Side-chain replacements in an antibody against a ChrR-like cupin domain

A site that mixes oily and charged side chains poses a chemical problem: a binder must cover the nonpolar surface without stranding polar groups away from water. The ChrR-like cupin domain-containing protein from Bacillales presented such a site, formed from strands and loops, to an antibody Fv.

Target sequence: MKQQHFISKIGDRQWKKGVFHNSEYQPLWKERTEKSRTEAFIVKLNPGGFIPVHNHPGREYAYVLEGRMLAGGEPMEQGDFLTAGPGELHDIRTDTGVIFFIVIEEPIEIVEDSDD

Starting antibody: VH: EVQLVQSGAEVKKPGSSVKVSCKASGYTSGLKIISWVRQAPGQGLEWMGVIFAIRGNTNYAQKFQGRVTITADESTSTAYMELSSLRSEDTAVYYCARLYYSFNVWIEYWGQGTLVTVSS VL: NFMLTQPHSVSESPGKTVTISCTRSSGSDRLAHIQWYQQRPGSAPTTVIYEDDERPSGVPDRFSGSIDSSSNSASLTISGLKTEDEADYYCQSYDFSLRDLVFGGGTKLTVL

This is the structural model for those sequences.
Amino acid sequence: MKQQHFISKIGDRQWKKGVFHNSEYQPLWKERTEKSRTEAFIVKLNPGGFIPVHNHPGREYAYVLEGRMLAGGEPMEQGDFLTAGPGELHDIRTDTGVIFFIVIEEPIEIVEDSDD
Amino acid sequence: EVQLVQSGAEVKKPGSSVKVSCKASGYTSGLKIISWVRQAPGQGLEWMGVIFAIRGNTNYAQKFQGRVTITADESTSTAYMELSSLRSEDTAVYYCARLYYSFNVWIEYWGQGTLVTVSS
Amino acid sequence: NFMLTQPHSVSESPGKTVTISCTRSSGSDRLAHIQWYQQRPGSAPTTVIYEDDERPSGVPDRFSGSIDSSSNSASLTISGLKTEDEADYYCQSYDFSLRDLVFGGGTKLTVL
């Protein structure tokens, strides 16, 4: 069985409305093996958008492409990187908008959804 | 890869309570986020509520508020749904379900179902 | 805060194609976040489509999902029908305001 790399071209992607307030996302990659549930996305939070407090059953890796956000109350701007793992809870919010790249090794677990 | 195994069928009298269990097992076991859905005979699927097992917070459908209690025991990877003040119209198959919860929310794994019959 | 409406039943012959619709009752946004579950008699449901048009591993590619924004509806299409496809089919979405799952009423597919 022949393995090949994968390329996701920007022209082939569309923004999907996310379940979180003022969120949109573009799926980039979904691992299709029994050993891994790794997924990669581009996420856009429009002004006032947020992701409620959540846990990271697998490690996540996020990189800010545009704009700014607060991760657990800590500011992140373009070029900043975040990683979070099991037990490291945070929310994500933006006043003015943010676009970030994210890889998650497992789906997140929402633990509070009250800030909506 | 993940299995949700529920407790066996039960017969209950009106006015009593039932507690159905749901044990998660498999390669990447754990409860994570468990929802409960029921199906009365010949009827469709009806959402009852969800538990976010890490902190134990819950959200219940309005119809069941006050009668349903959903709990989780992480040490045994088991979730529970208790429905009180049973009536004949609560006769249904009760399913537990593990949610994928990210930028979309959908049921990733279903339990086999537990028939609860309420009769006098 | 919305409903998902499905036809009560559909039928079609083996080898043919059937489409099951799922229409959202309200909202000005594009319909999105639709999942489809198959339930064979006496069995638990299983997921056949998630995220509008994605198939879980093991689901044949003759199952497909689509969204029609102009009619605020989603469709499950099953081509090359087999007798084993005879089942009830439910669409599902998520209500952001109530934070709950919304199911369609279900469609009984008969393969004659």

Nothing was measured at the bench; all structures and effects on binding were computed predictions. Numbering ran sequentially along each chain, and residues without a heavy-chain or light-chain label belonged to the target. Each round made one replacement in the baseline, the best design up to that point.

The first round tested heavy-chain Phe103Met in CDR-H3. The phenylalanine lay against target Phe20, Tyr25, Val43 and Ile51, and its backbone hydrogen-bonded to that of Val19. Our calculations indicated that the replacement was neutral toward complex formation, so the baseline stood. Methionine kept all these contacts except Ile51, suggesting that a flexible hydrophobic chain could stand in for the ring.

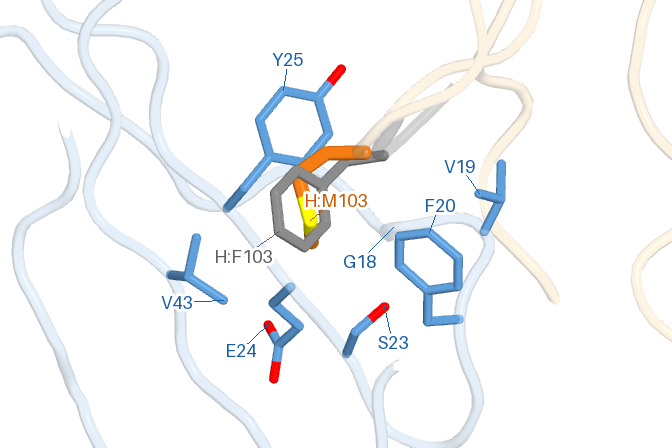
Heavy-chain Phe103Met is shown with the old side chain gray, the new one orange, and target residues including Val19, Phe20, Tyr25 and Val43 blue. Here and below, any dashes link polar atoms that lie close in one sampled model; the description keeps to bonds found in a majority of the models.

Heavy-chain Tyr100Pro, in the same loop, replaced a tyrosine that hydrogen-bonded to Glu39 and rested on Pro107. In summary, the prediction was a large setback, and tyrosine stayed. The complex could not be modelled reliably, leaving the new contacts unknown. Proline lacks the aromatic ring and hydroxyl and restricts the backbone, so it may have both removed contacts and distorted the loop.

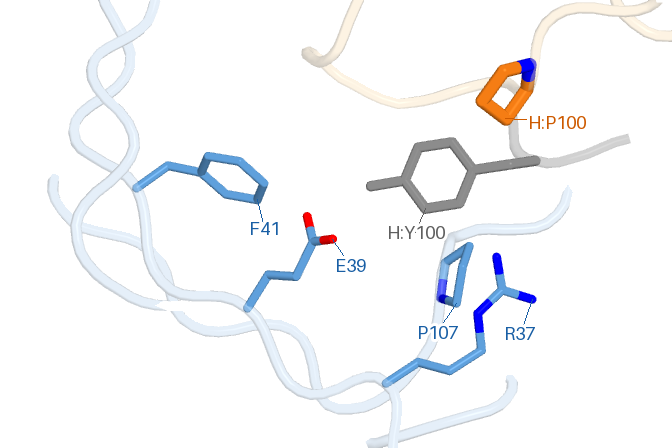
Heavy-chain Tyr100Pro is shown with target Arg37, Glu39, Phe41 and Pro107.

Light-chain Phe96Thr changed a CDR-L3 ring that lay across Lys17, Gly18 and Val19. The predicted change in binding was an increase, and this variant became the baseline. Threonine touched only Val19, while light-chain Glu51 gained a backbone hydrogen bond, and light-chain Asp53 a salt bridge, to target Lys16. The smaller residue perhaps let the light chain settle more favorably, although heavy-chain Lys32 now approached the like-charged target Arg37.

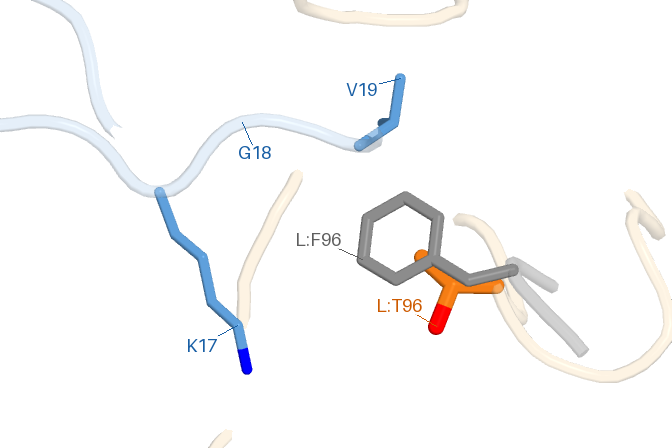
Light-chain Phe96Thr is shown with target Lys17, Gly18 and Val19.

Heavy-chain Ser102Thr added a methyl group to a CDR-H3 serine that only grazed Val19, Phe20 and Ile108. Our calculations indicated that it favored complex formation, and it was carried forward. Threonine met Phe41, Ile104 and Pro107, and neighboring heavy-chain Tyr101 formed a backbone-to-backbone hydrogen bond with target Ile108. The methyl probably filled nonpolar space against the target's strands.

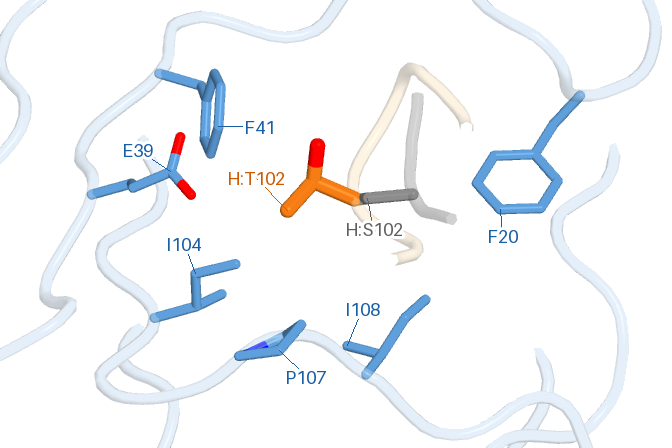
Heavy-chain Ser102Thr is shown with target residues including Phe41, Ile104 and Pro107.

Light-chain Asp52Asn altered a CDR-L2 aspartate that formed a salt bridge with Lys16. The modelled result amounted to a neutral change, and aspartate was retained. Asparagine scarcely reached Lys16, but light-chain Glu51 and heavy-chain Asn104 gained contacts with target Tyr25, which may have offset the missing charge pair.

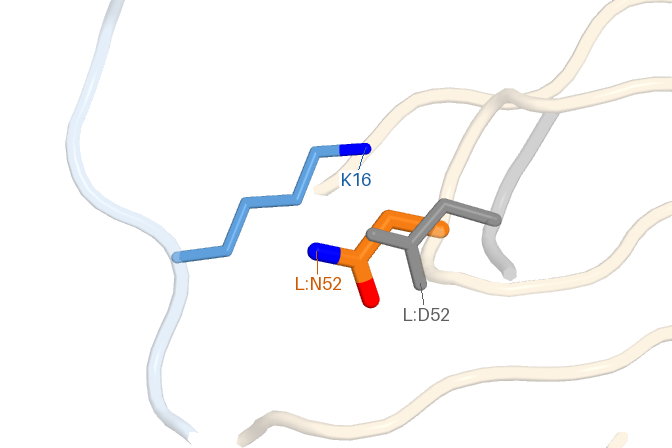
Light-chain Asp52Asn is shown with target Lys16.

In CDR-H2, heavy-chain Arg55His replaced an arginine that touched Val111 and formed a salt bridge with Glu112. Predicted binding showed essentially no change, and the baseline stood. Histidine kept only the Val111 contact. The salt bridge apparently contributed little, as is common where water competes for both charges.

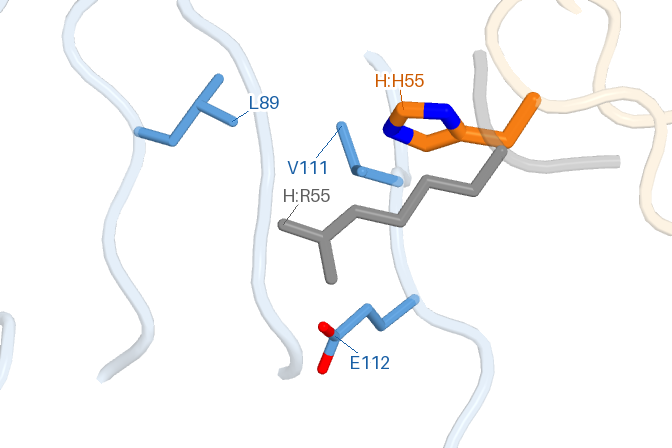
Heavy-chain Arg55His is shown with target Leu89, Val111 and Glu112.

Light-chain His33Pro changed a CDR-L1 histidine that lay along Lys17, Gly18 and Val19 and hydrogen-bonded to the backbone of the first two. The calculations favored complex formation with proline, which joined the baseline. It sat against Lys16 and Tyr25, while light-chain Arg30 gained a backbone hydrogen bond to target Lys17. A compact, rigid ring may have shaped this loop well enough to repay the lost hydrogen bonds.

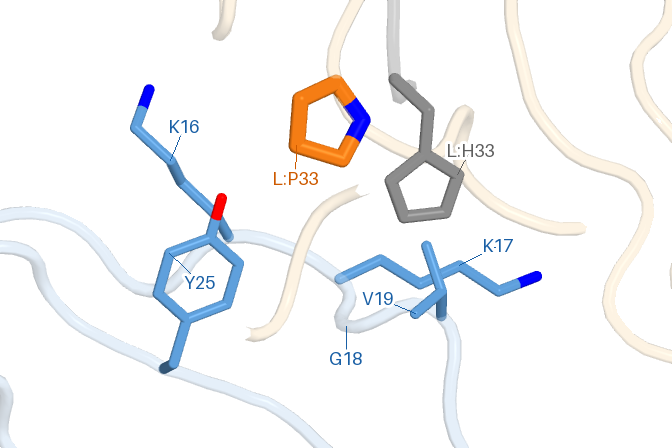
Light-chain His33Pro is shown with target Lys16, Lys17, Gly18, Val19 and Tyr25.

Heavy-chain Phe52Ala replaced a CDR-H2 ring that contacted Ile110 and Asp113. Overall, the prediction was neutral, and phenylalanine remained. Alanine touched Val111 instead, and heavy-chain Tyr101 gained packing against target Ile108. Small adjustments of this kind may have made the ring dispensable.

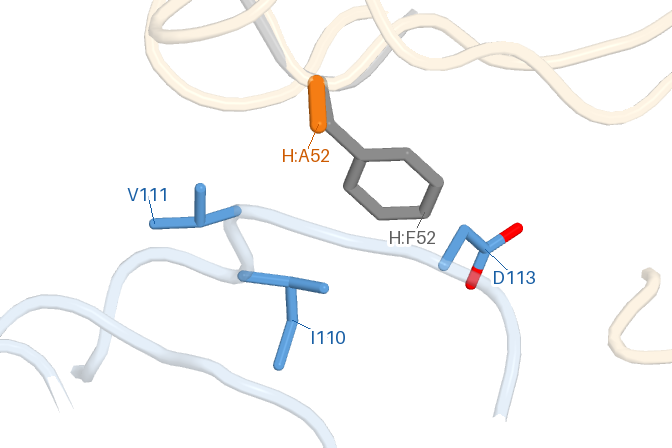
Heavy-chain Phe52Ala is shown with target Ile110, Val111 and Asp113.

Heavy-chain Phe52Tyr added a hydroxyl to that same ring beside Ile110 and Asp113. Computed binding stayed about level, so the replacement was not adopted. Tyrosine preserved both contacts and hydrogen-bonded to Asp113. The new bond probably did little more than replace bonds to water.

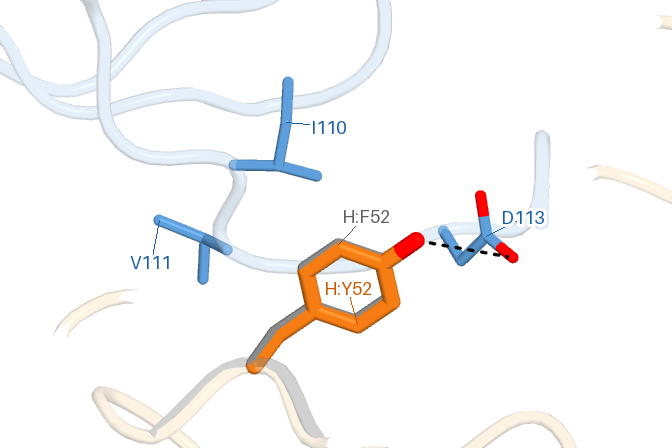
Heavy-chain Phe52Tyr is shown with target Ile110, Val111 and Asp113.

Heavy-chain Asn57Thr exchanged a CDR-H2 asparagine that leaned on Glu112. Our calculations indicated no appreciable effect on complex formation, and asparagine stayed. Threonine held that contact and hydrogen-bonded to the backbone of Val111, a gain perhaps canceled by the cost of shedding water.

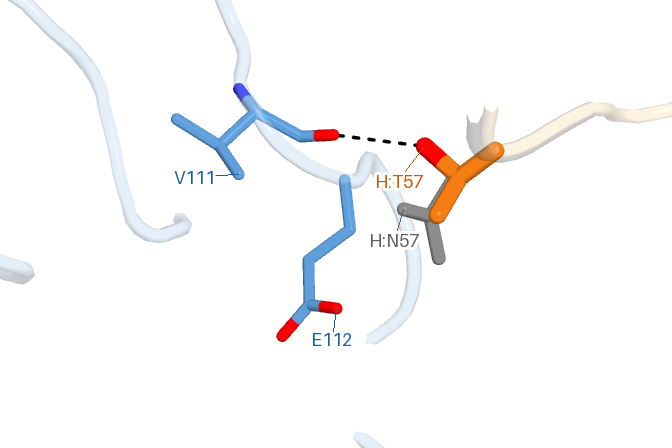
Heavy-chain Asn57Thr is shown with target Val111 and Glu112.

Heavy-chain Lys32Gly removed a CDR-H1 side chain that only brushed Pro57 and Glu109. The round was predicted to be neutral, leaving the baseline intact. Glycine remained in marginal contact with Glu109, suggesting that this position had little interaction to lose.

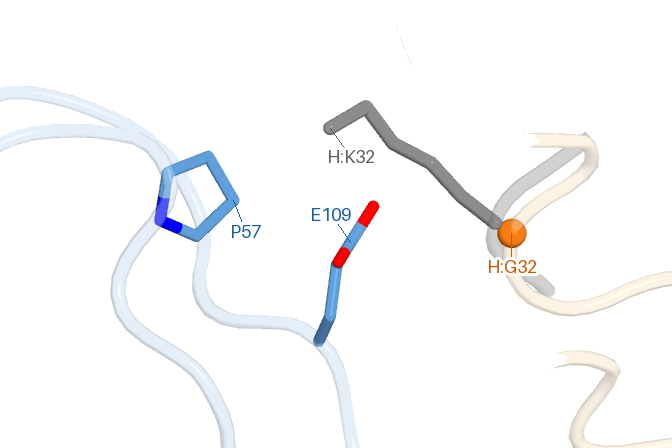
Heavy-chain Lys32Gly is shown with target Pro57 and Glu109.

Heavy-chain Ile54Leu moved the branch point of a CDR-H2 side chain touching Asn55, Glu109 and Val111. The predicted change in binding was negligible, and isoleucine was kept. Leucine retained Asn55 and Glu109, while heavy-chain Phe52 and heavy-chain Asn57 picked up contacts with target Val111, plausibly compensating for its loss.

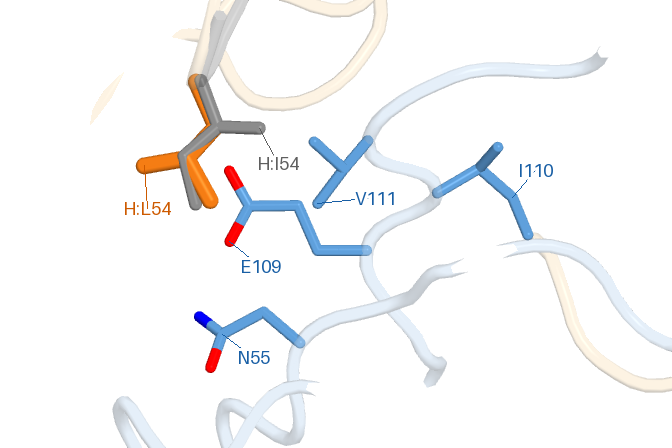
Heavy-chain Ile54Leu is shown with target Asn55, Glu109, Ile110 and Val111.

Light-chain Arg30Lys replaced a CDR-L1 arginine that paired with Glu24 and met Lys17 through packing and a backbone hydrogen bond. The calculations favored neither residue, so arginine remained. Lysine still touched Lys17 and hydrogen-bonded to the backbone of Trp15, but lacked the salt bridge. The two sets of polar contacts appeared to be of similar worth.

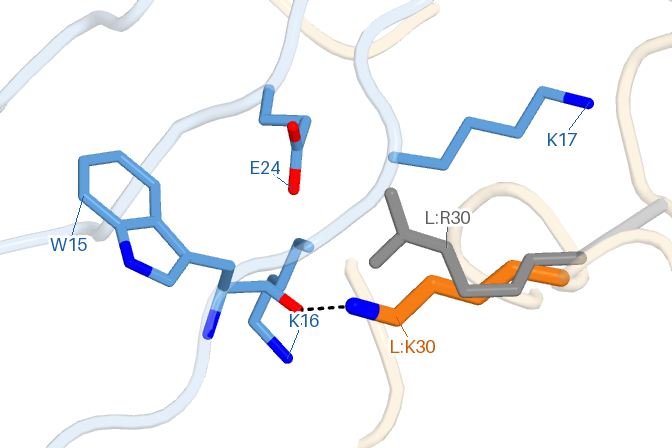
Light-chain Arg30Lys is shown with target Trp15, Lys16, Lys17 and Glu24.

Heavy-chain Thr102Asn changed the threonine lying against Phe41 and Ile104. In sum, the prediction was a setback, and threonine was retained. Asparagine touched Ile108 instead, and heavy-chain Ile33 lost its contacts with target Glu109 and Ile110. Like the earlier serine, the polar amide offered no methyl group, which probably made it a poorer match for the hydrophobic patch.

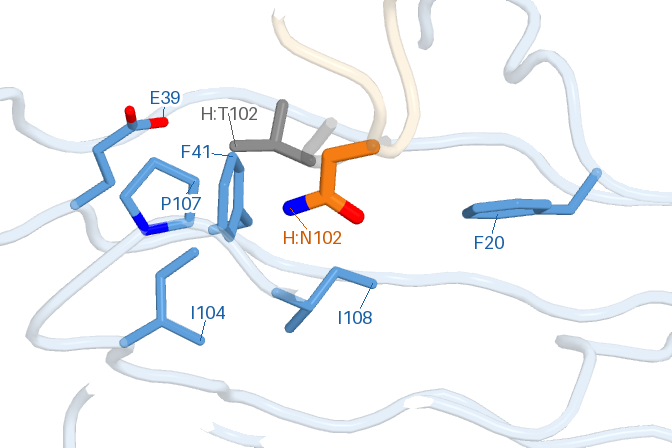
Heavy-chain Thr102Asn is shown with target residues including Phe41, Ile104 and Ile108.

The best design in the series combined light-chain Phe96Thr, heavy-chain Ser102Thr and light-chain His33Pro. It ranked far above the start in predicted binding, and its interface was modelled with confidence.

Final antibody: VH: EVQLVQSGAEVKKPGSSVKVSCKASGYTSGLKIISWVRQAPGQGLEWMGVIFAIRGNTNYAQKFQGRVTITADESTSTAYMELSSLRSEDTAVYYCARLYYTFNVWIEYWGQGTLVTVSS VL: NFMLTQPHSVSESPGKTVTISCTRSSGSDRLAPIQWYQQRPGSAPTTVIYEDDERPSGVPDRFSGSIDSSSNSASLTISGLKTEDEADYYCQSYDTSLRDLVFGGGTKLTVL

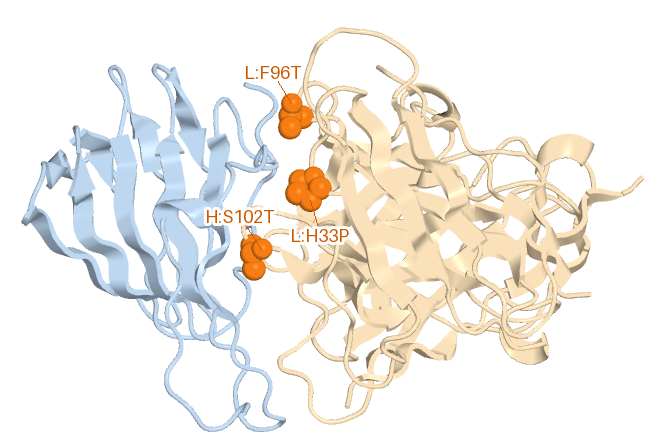
The whole final complex is shown with the target pale blue, the antibody pale orange, and side chains that differ from the start as orange spheres.

The predictions favored an interface centered on CDR-H3. Heavy-chain Tyr100 supplied a ring and a hydrogen bond to target Glu39, and heavy-chain Tyr101 paired its backbone with the target's. Heavy-chain position 102 did best with threonine, small and methyl-bearing, against target Phe41 and Ile104. Heavy-chain position 103 accepted either large hydrophobic side chain tried, phenylalanine or methionine. Beside the target loop from Lys16 to Val19, compact residues were preferred to aromatic ones: proline at light-chain position 33 and threonine at light-chain position 96.

The CDR-H2 positions tested were tolerant, and individual salt bridges or added hydrogen bonds outside CDR-H3 often made little predicted difference. The choices to avoid, by these calculations, were serine or asparagine at heavy-chain position 102 and, above all, proline at heavy-chain position 100.